The surface that this nanobody covers on its target, an antitoxin VbhA domain-containing protein from the Rhizobium/Agrobacterium group, has two parts. One is the face of a C-terminal helix, where aromatic and aliphatic side chains lie among arginines. The other is a short, largely nonpolar loop with charged residues on either side.

Target sequence: MSTDPETRRSIAQRALDRSITRGIPLKDDEAFMALLEQWIAGEIPMRVMRERYFSAVAQRIRDIADR

Starting binder: QVQLVESGGGMVQPGGSLRLSCAASGFTFDYLADSWVRRAPGKGPEWVSTIMRDGDITSYADSVKGRFTISRDNAKNTLYLQMNSLKPEDTALYYCARVTYTESGRLRIHWGQGTQVTVSS

In silico complex, binder last:
């Protein structure tokens, strides 16, 4: 579904607000927000945003495990 | 309060299989992902596998791809690791880990105590 950036931003803001009430403050996660802005701008599809974020999380776990 | 308890470890011959479980309790909030990490004798910790909360994205260390499968039963709040075609180098203490967020948006990792897997003739 092709959606303009203003609509995507509104969807994203509601999702960010819900995440805070669930104890998941995504608005403060810089890596997530950078990818979310790319999705809002139409630069990447949602699937790519999720995959890139997952890779970043996996790398953090790997870095902690290697210590 | 929050707890992760691993089980299912033991001794098995090379080529055998084991299924590890990690029961989570005391968590009252959402989480991002669950992982398995192992520590072999005399070595540092090694990441094994991660599954996102929604279950549709998984990843594995190259050393276990095709042999291990991570999965999750959300109704039981339990993480699994199916380990097939086990090799002596899989001998390790296996920990589960749950990734959550702090209030400031930083990642926090909760660790279990570990369950021992020994692959030996």
């Amino acid at each position: 579904m092709s959606t303009d950036p203003e609509t995507r931003r509104s969807i994203a803001q509601r999702a960010l607000d819900r995440s805070i009430t669930r104890g998941i403050p995504l608005k403060d996660d810089e890596a997530f927000m950078a990818l979310l802005e790319q999705w809002i701008a139409g630069e990447i599809p949602m699937r790519v945003m999720r995959e890139r974020y997952f890779s970043a999380v996996a790398q953090r776990i790997r870095d902690i495990a290697d210590r | 309060q929050v707890q992760l308890v691993e089980s299912g470890g033991g001794m098995v011959q090379p080529g055998g299989s084991l299924r590890l479980s990690c029961a989570a309790s005391g968590f009252t909030f959402d989480y991002l992902a669950d992982s398995w990490v192992r520590r072999a004798p005399g070595k540092g910790p090694e990441w094994v596998s991660t599954i996102m909360r929604d279950g549709d994205i998984t990843s594995y260390a190259d050393s276990v791809k095709g042999r291990f499968t991570i999965s999750r039963d959300n109704a039981k709040n339990t993480l699994y690791l199916q380990m097939n075609s086990l090799k002596p180098e899989d001998t390790a203490l296996y920990y589960c880990a749950r990734v959550t967020y702090t209030e400031s948006g930083r990642l926090r990792i909760h660790w279990g105590q570990g369950t021992q897997v020994t692959v030996s003739s």

At the outset, the binder's CDR2 gathers around target Arg50 and Phe54 on the helix, and its CDR3 meets target Arg60, Ile61 and Ile64 farther along. CDR1 and CDR3 both reach the loop around target Ile24. All structures and binding outcomes described here are computed, not measured. Each round makes one or more swaps in the parent sequence, meaning the best design so far.

Owing to T58R, S59R and G105S, the complex is predicted to weaken in the first round. In the parent, binder Ser59 in CDR2 rests against target Phe54, while binder Thr58 and Gly105 only graze the target. The variant cannot be placed reliably, so its contacts offer no explanation, though added arginines may be unwelcome beside an arginine-rich helix.

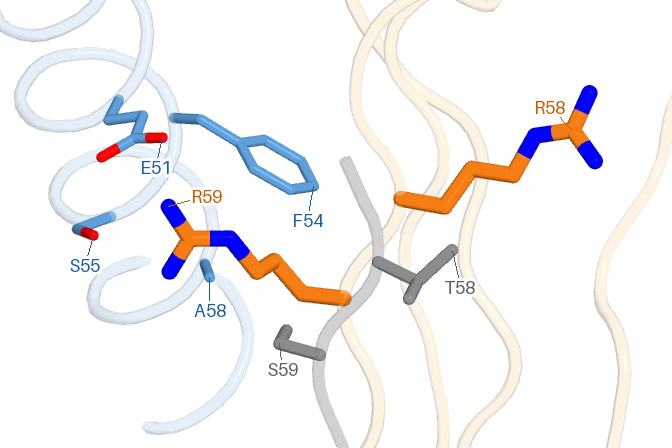
Binder swaps S59R and T58R, with old side chains in gray, new ones in orange, and target Glu51, Phe54, Ser55 and Ala58 in blue. In every panel, a dashed line is a polar contact in that particular model; the text follows the consensus of the predictions, so the two can differ.

Modeling suggests that S35L, Y101N and E103Y together loosen binding relative to the parent sequence. They remove binder Ser35, which touches target Ile61, and binder Tyr101, which lies across the loop and hydrogen bonds to target Asp29 and Tyr53. Asparagine offers much less nonpolar surface, but no dependable pose emerges and no single swap can be blamed.

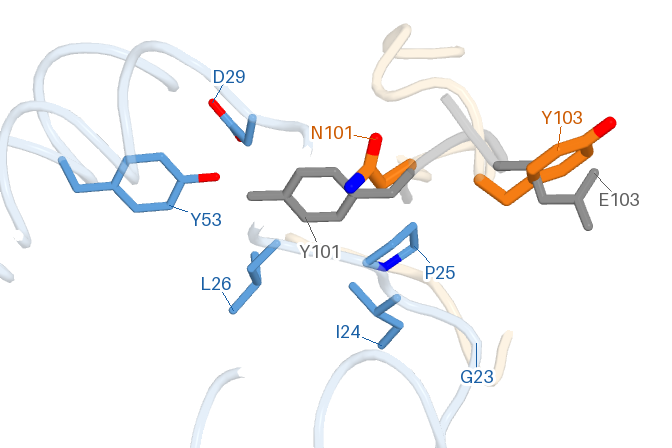
Y101N and E103Y, shown with target Ile24, Pro25, Leu26, Asp29 and Tyr53.

If D30F is made, the binder is expected to bind worse. Its Asp30, in CDR1, sits against target Ile24, a seemingly suitable neighbor for a phenyl ring. The variant's position on the target is uncertain, however, and the cause remains open.

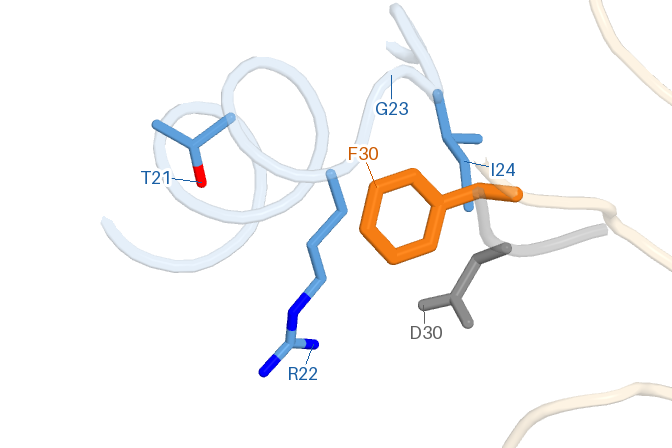
D30F beside target Thr21, Arg22, Gly23 and Ile24.

The pair F29Q and I57W probably improves binding, according to the model. In CDR1, a faint contact with target Arg22 gives way to a hydrogen bond from Gln29 to the backbone of target Gly23. In CDR2, where Ile57 meets target Arg50 and Phe54, tryptophan spreads over target Glu51, Phe54, Ser55 and Ala58 and hydrogen bonds to Glu51. A broad ring bearing an NH seems well matched to this partly polar patch. Although binder Thr50 and Ser59 leave target Phe54, both swaps are carried forward.

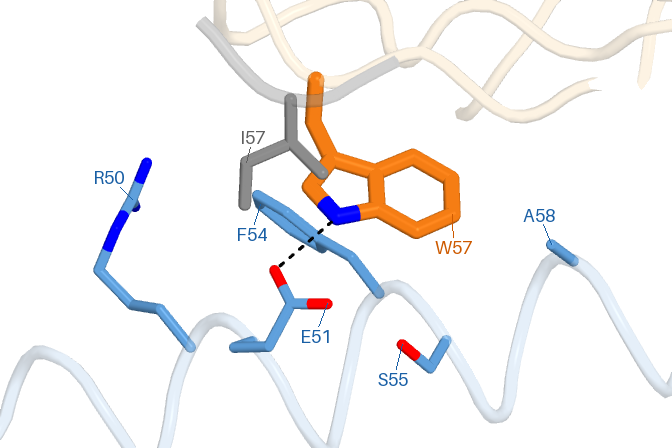
I57W with target Arg50, Glu51, Phe54, Ser55 and Ala58.

Predicted binding after Q29L and R53Q is about the same. Binder Leu29 gives up the hydrogen bond to target Gly23, while Gln53 in CDR2 removes a positive charge from near target Arg22. Binder Asp54 also gains a salt bridge to target Arg50. Losses and gains may cancel, or each may matter little. The parent stays.

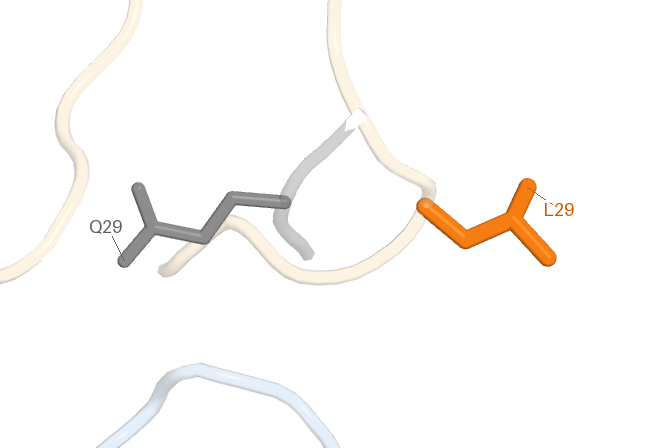
Q29L, with the old binder laid onto the new pose and no target residue near enough to draw.

With Y31G, Y101P and T102N, the modeled complex weakens. Binder residues 31 and 102 have only marginal contacts to begin with. Binder Pro101 still meets target Ile24, but lacks the tyrosine's contact with target Pro25 and its hydrogen bonds. CDR1 also loses its polar links to target Arg22 and Gly23, suggesting that the hold on the whole loop slackens.

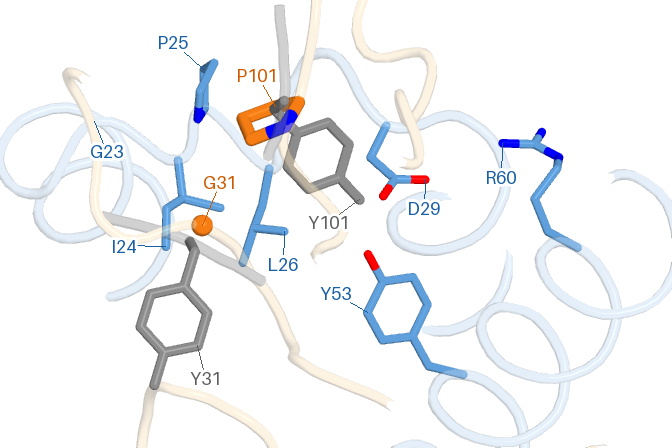
Y101P and Y31G near target Ile24, Pro25, Asp29 and Tyr53.

The modeled complex suggests that Y101L tightens binding greatly. The binder's tyrosine touches target Ile24 and Pro25 and hydrogen bonds to target Asp29 and Tyr53. Leucine forgoes those bonds and nestles against target Ile24, Pro25, Leu26 and Asp29, while the backbone of binder Gly105 gains a hydrogen bond to target Arg60. Close nonpolar fit appears to be worth more here than a hydroxyl, whose partners could also bond to water. Leu101 joins the parent sequence.

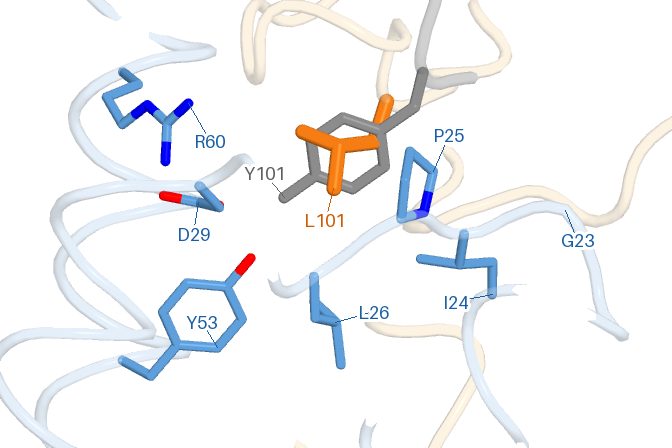
Y101L among target Ile24, Pro25, Leu26, Asp29, Tyr53 and Arg60.

If Q29S is made, the binder is predicted to bind about equally well. The shorter serine only brushes target Arg22 and Gly23 and loses the glutamine's hydrogen bond to the latter, which implies that the bond contributes little. The parent keeps Gln29.

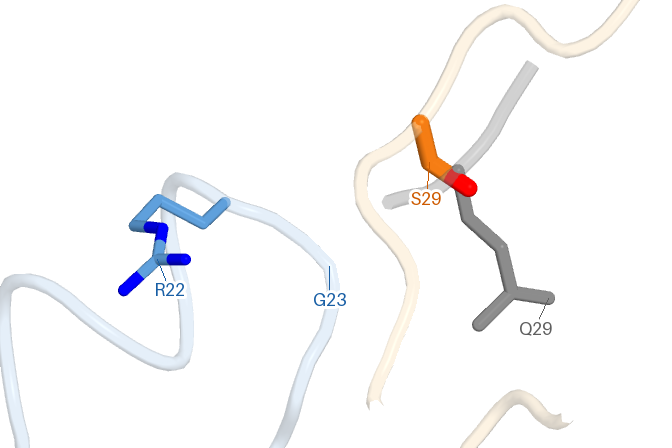
Q29S next to target Arg22 and Gly23.

The reversion W57I probably impairs binding, and by a large predicted margin. Isoleucine keeps only target Phe54, surrendering the tryptophan's contacts with target Glu51, Ser55 and Ala58 and its hydrogen bond. Because this swap stands alone, it points to binder position 57 as the likely source of the gain in the fourth round.

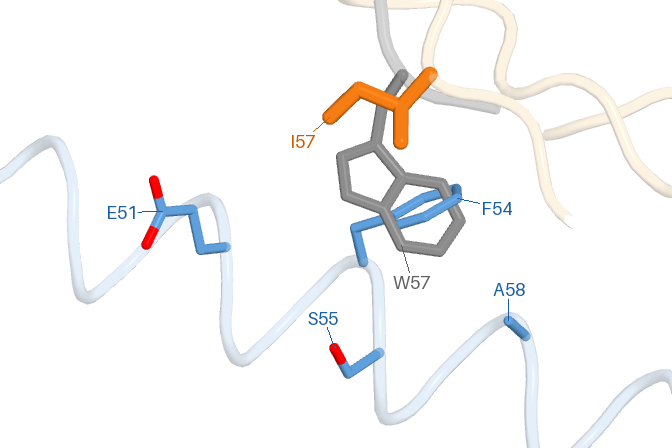
W57I with target Glu51, Phe54, Ser55 and Ala58.

Binding after the CDR3 swaps T102I and I109T is computed to be weaker. Binder residue 102 skims target Pro25 in either form, whereas the smaller, polar Thr109 nearly loses the isoleucine's contact with target Ile64. That lost hydrophobic pairing is a plausible cause, though a salt bridge from binder Asp54 to target Arg22 also disappears.

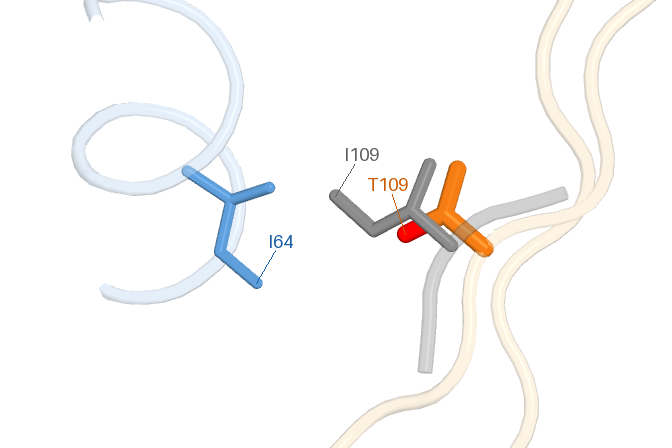
I109T opposite target Ile64.

Owing to M52R, the complex is predicted to weaken sharply. Binder Met52, in CDR2, lies on the hydrophobic pair of target Phe54 and Val57. Arginine retains only the first and brings its charge close to target Arg50, so repulsion and poorer nonpolar fit may both contribute. Framework contacts with target Ala65 and Asp66 are lost as well.

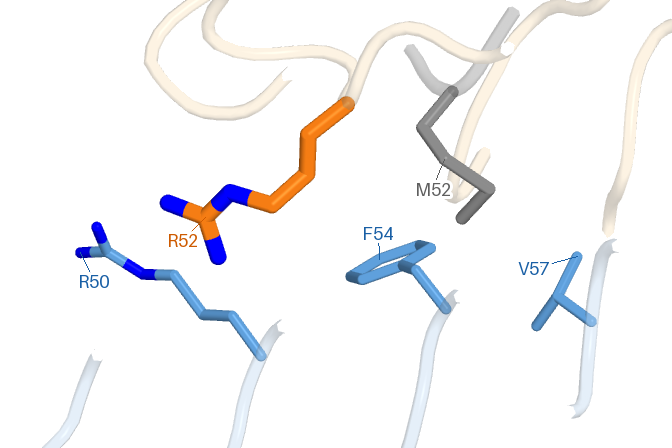
M52R with target Arg50, Phe54 and Val57.

The model indicates that D54T, W57L and I109L together tighten binding. Binder residue 54 trades a salt bridge with target Arg22 for a hydrogen bond to target Arg50. Binder Leu57 gives up the tryptophan's hydrogen bond and its reach to target Ser55 and Ala58, but fits against target Arg50, Glu51 and Phe54. Binder Leu109 keeps the contact with target Ile64.

Around these changes, binder Asp56 forms a salt bridge with target Arg50, and binder Thr50 and Ser59 return to target Phe54. CDR2 as a whole seems better seated, although the credit cannot be divided among the swaps. All three enter the parent sequence.

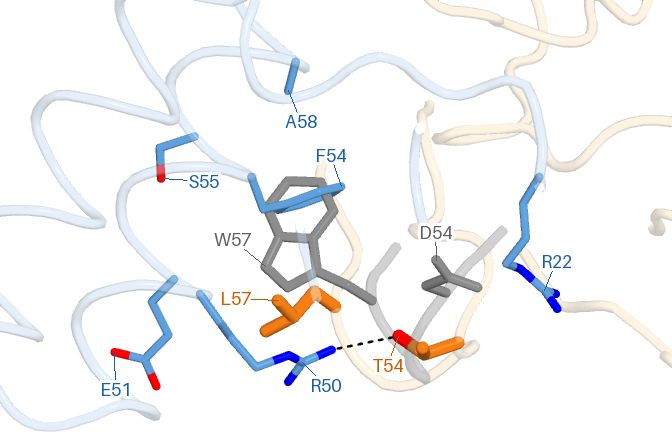
W57L and D54T with target Arg22, Arg50, Glu51 and Phe54.

If D30N, S59Y and E103Y are made, the binder is expected to bind far worse. Its neutral Asn30 loses the salt bridge to target Arg22, and its backbone hydrogen bond shifts from that residue to target Gly23. Binder Tyr59 meets target Ser55 and Ala58 instead of Phe54, binder Thr50 also leaves that ring, and binder Leu57 loses target Glu51. Binder residue 103 stays peripheral. Disturbance of either CDR1 or CDR2 could account for the result.

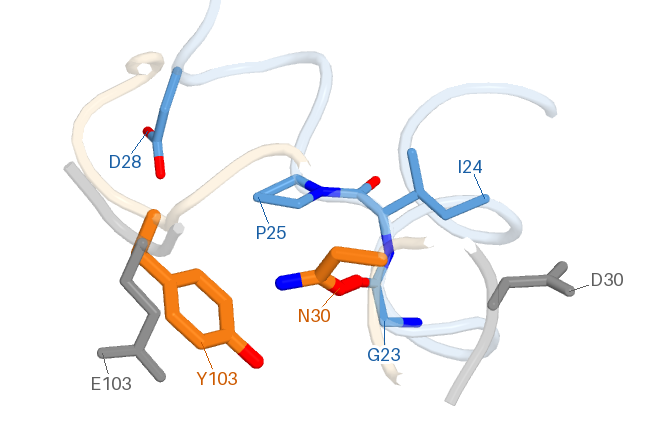
D30N and E103Y with target Gly23, Ile24, Pro25 and Asp28, the old binder laid onto the new pose.

D30W probably makes no difference to modeled binding, and is not kept. Tryptophan loses the salt bridge but preserves the backbone hydrogen bond to target Arg22 and the contacts with target Arg22 and Ile24. The charge therefore seems dispensable in this parent, and the earlier D30F result cannot reflect a general intolerance of aromatic rings.

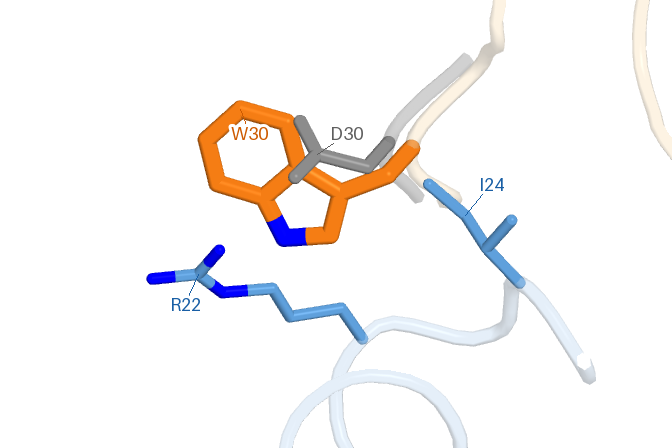
D30W beside target Arg22 and Ile24.

Predicted binding after T50W is much weaker. Binder Thr50 is a small CDR2 residue lying against target Phe54, and there may be no room there for an indole. This remains conjecture, since the variant yields no trustworthy arrangement of the two proteins.

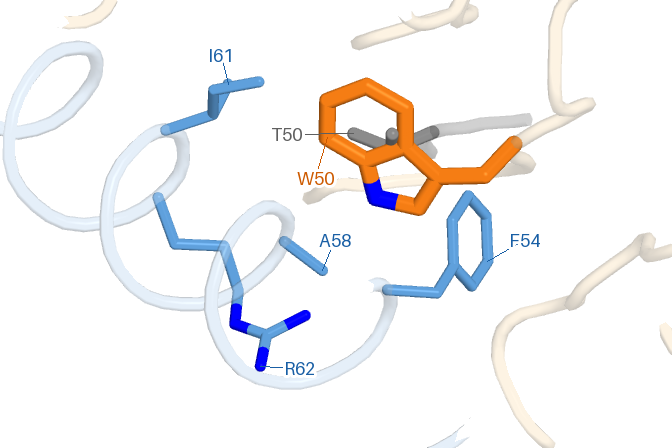
T50W with target Phe54, Ala58, Ile61 and Arg62.

With Q29Y, the complex is predicted to hold about as before. Binder Gln29 now leans on target Gly23, and tyrosine makes only glancing contact with that residue and target Arg22. Like serine and leucine before it, tyrosine suggests a permissive site at the rim. The parent is unchanged.

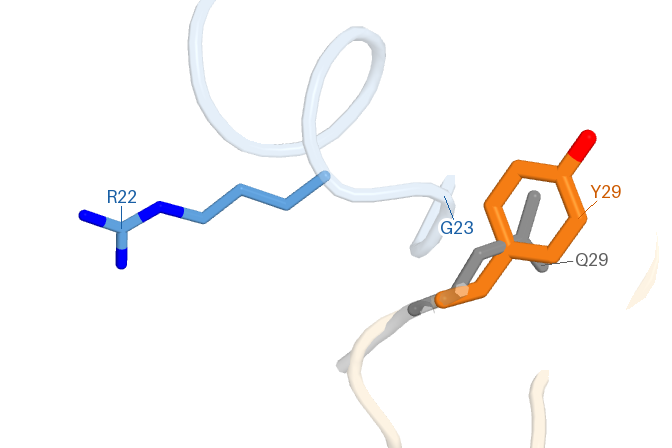
Q29Y near target Arg22 and Gly23.

The modeled complex suggests that L32F, L101Y and S104R loosen binding greatly. Binder residue 32, in CDR1, moves from target Ile24 to Tyr53. The restored binder Tyr101 hydrogen bonds to target Tyr53 but loses target Asp29, and binder residue 104 remains at the edge, by target Asp28. The backbone bond between binder Asp30 and target Arg22 also breaks. The result agrees with the earlier preference for leucine at 101, though the other swaps may contribute.

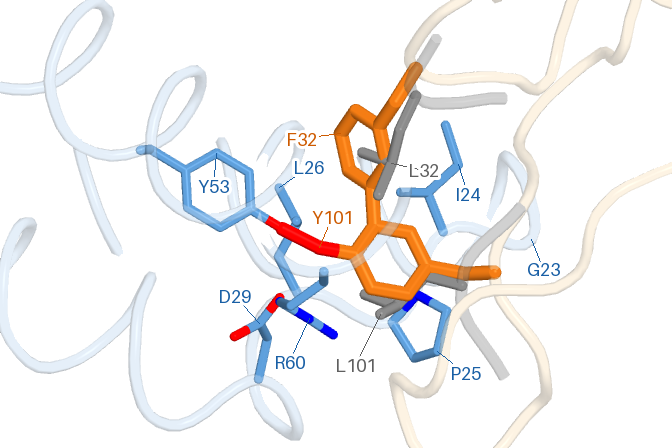
L101Y and L32F with target Ile24, Pro25, Leu26, Asp29 and Tyr53.

If L101I and L109I are made, the binder is predicted to bind worse. Either isomer at binder position 109 meets target Ile64. At 101, however, isoleucine touches only target Pro25, losing Ile24, Leu26 and Asp29, and binder Asp30 loses its salt bridge. Branching nearer the backbone may keep the side chain from fitting the loop, despite similar size and hydrophobicity.

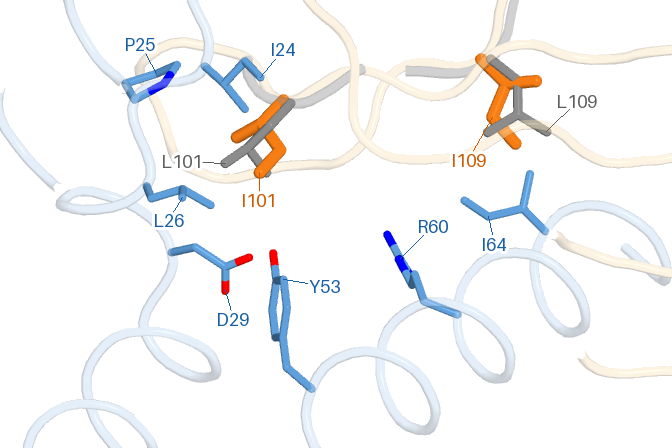
L101I and L109I with target Ile24, Pro25, Leu26, Asp29 and Ile64.

Q29S with T102I probably leaves computed binding unchanged, and neither swap is adopted. Binder Ser29 touches target Gly23 as glutamine does, and binder residue 102 still scarcely reaches target Pro25. The tolerance of T102I here supports I109T as the likelier cause of the loss in the tenth round.

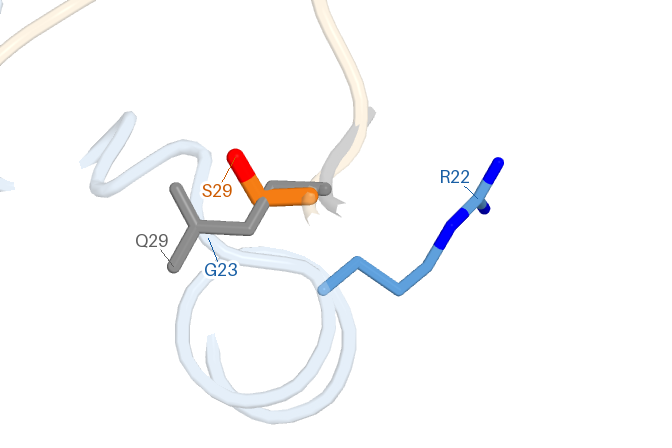
Q29S with target Arg22 and Gly23.

The best design is thus the parent established in the twelfth round. It differs from the start by F29Q, D54T, I57L, Y101L and I109L, has a confidently modeled interface, and is predicted to bind far better.

Final binder: QVQLVESGGGMVQPGGSLRLSCAASGFTQDYLADSWVRRAPGKGPEWVSTIMRTGDLTSYADSVKGRFTISRDNAKNTLYLQMNSLKPEDTALYYCARVTLTESGRLRLHWGQGTQVTVSS

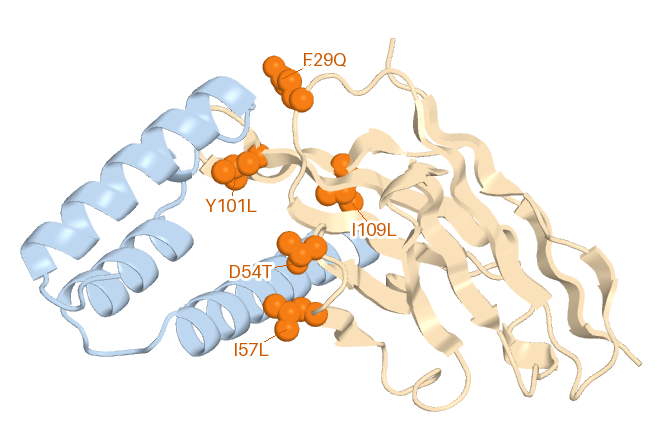
The whole final complex, with the target in pale blue, the binder in pale orange and side chains that differ from the start as orange spheres.

Against the target's loop, the predictions favor a nonpolar side chain of a particular shape: leucine at binder position 101, spanning target Ile24, Pro25, Leu26 and Asp29. Tyrosine fares much worse, and variants containing asparagine, proline or isoleucine also lose ground, though always alongside other swaps. Nearby, binder position 30 accepts aspartate or tryptophan, both keeping the backbone bond to target Arg22, while positions 29 and 102 appear tolerant.

Along the helix, the predictions favor a CDR2 that surrounds target Phe54 and offers polar or acidic partners to target Arg50. In the binder, this means a small Thr50, a nonpolar Met52, Thr54 and Asp56 facing the arginine, and leucine or tryptophan at 57, each of which reaches target Glu51. Farther along, binder Val99 covers target Ile61, and leucine or isoleucine at binder position 109 covers target Ile64. The changes to avoid in the binder are arginine at 52, tryptophan at 50 and isoleucine at 57 and, on the less direct evidence of combined swaps, large residues at 59 and a small polar one at 109.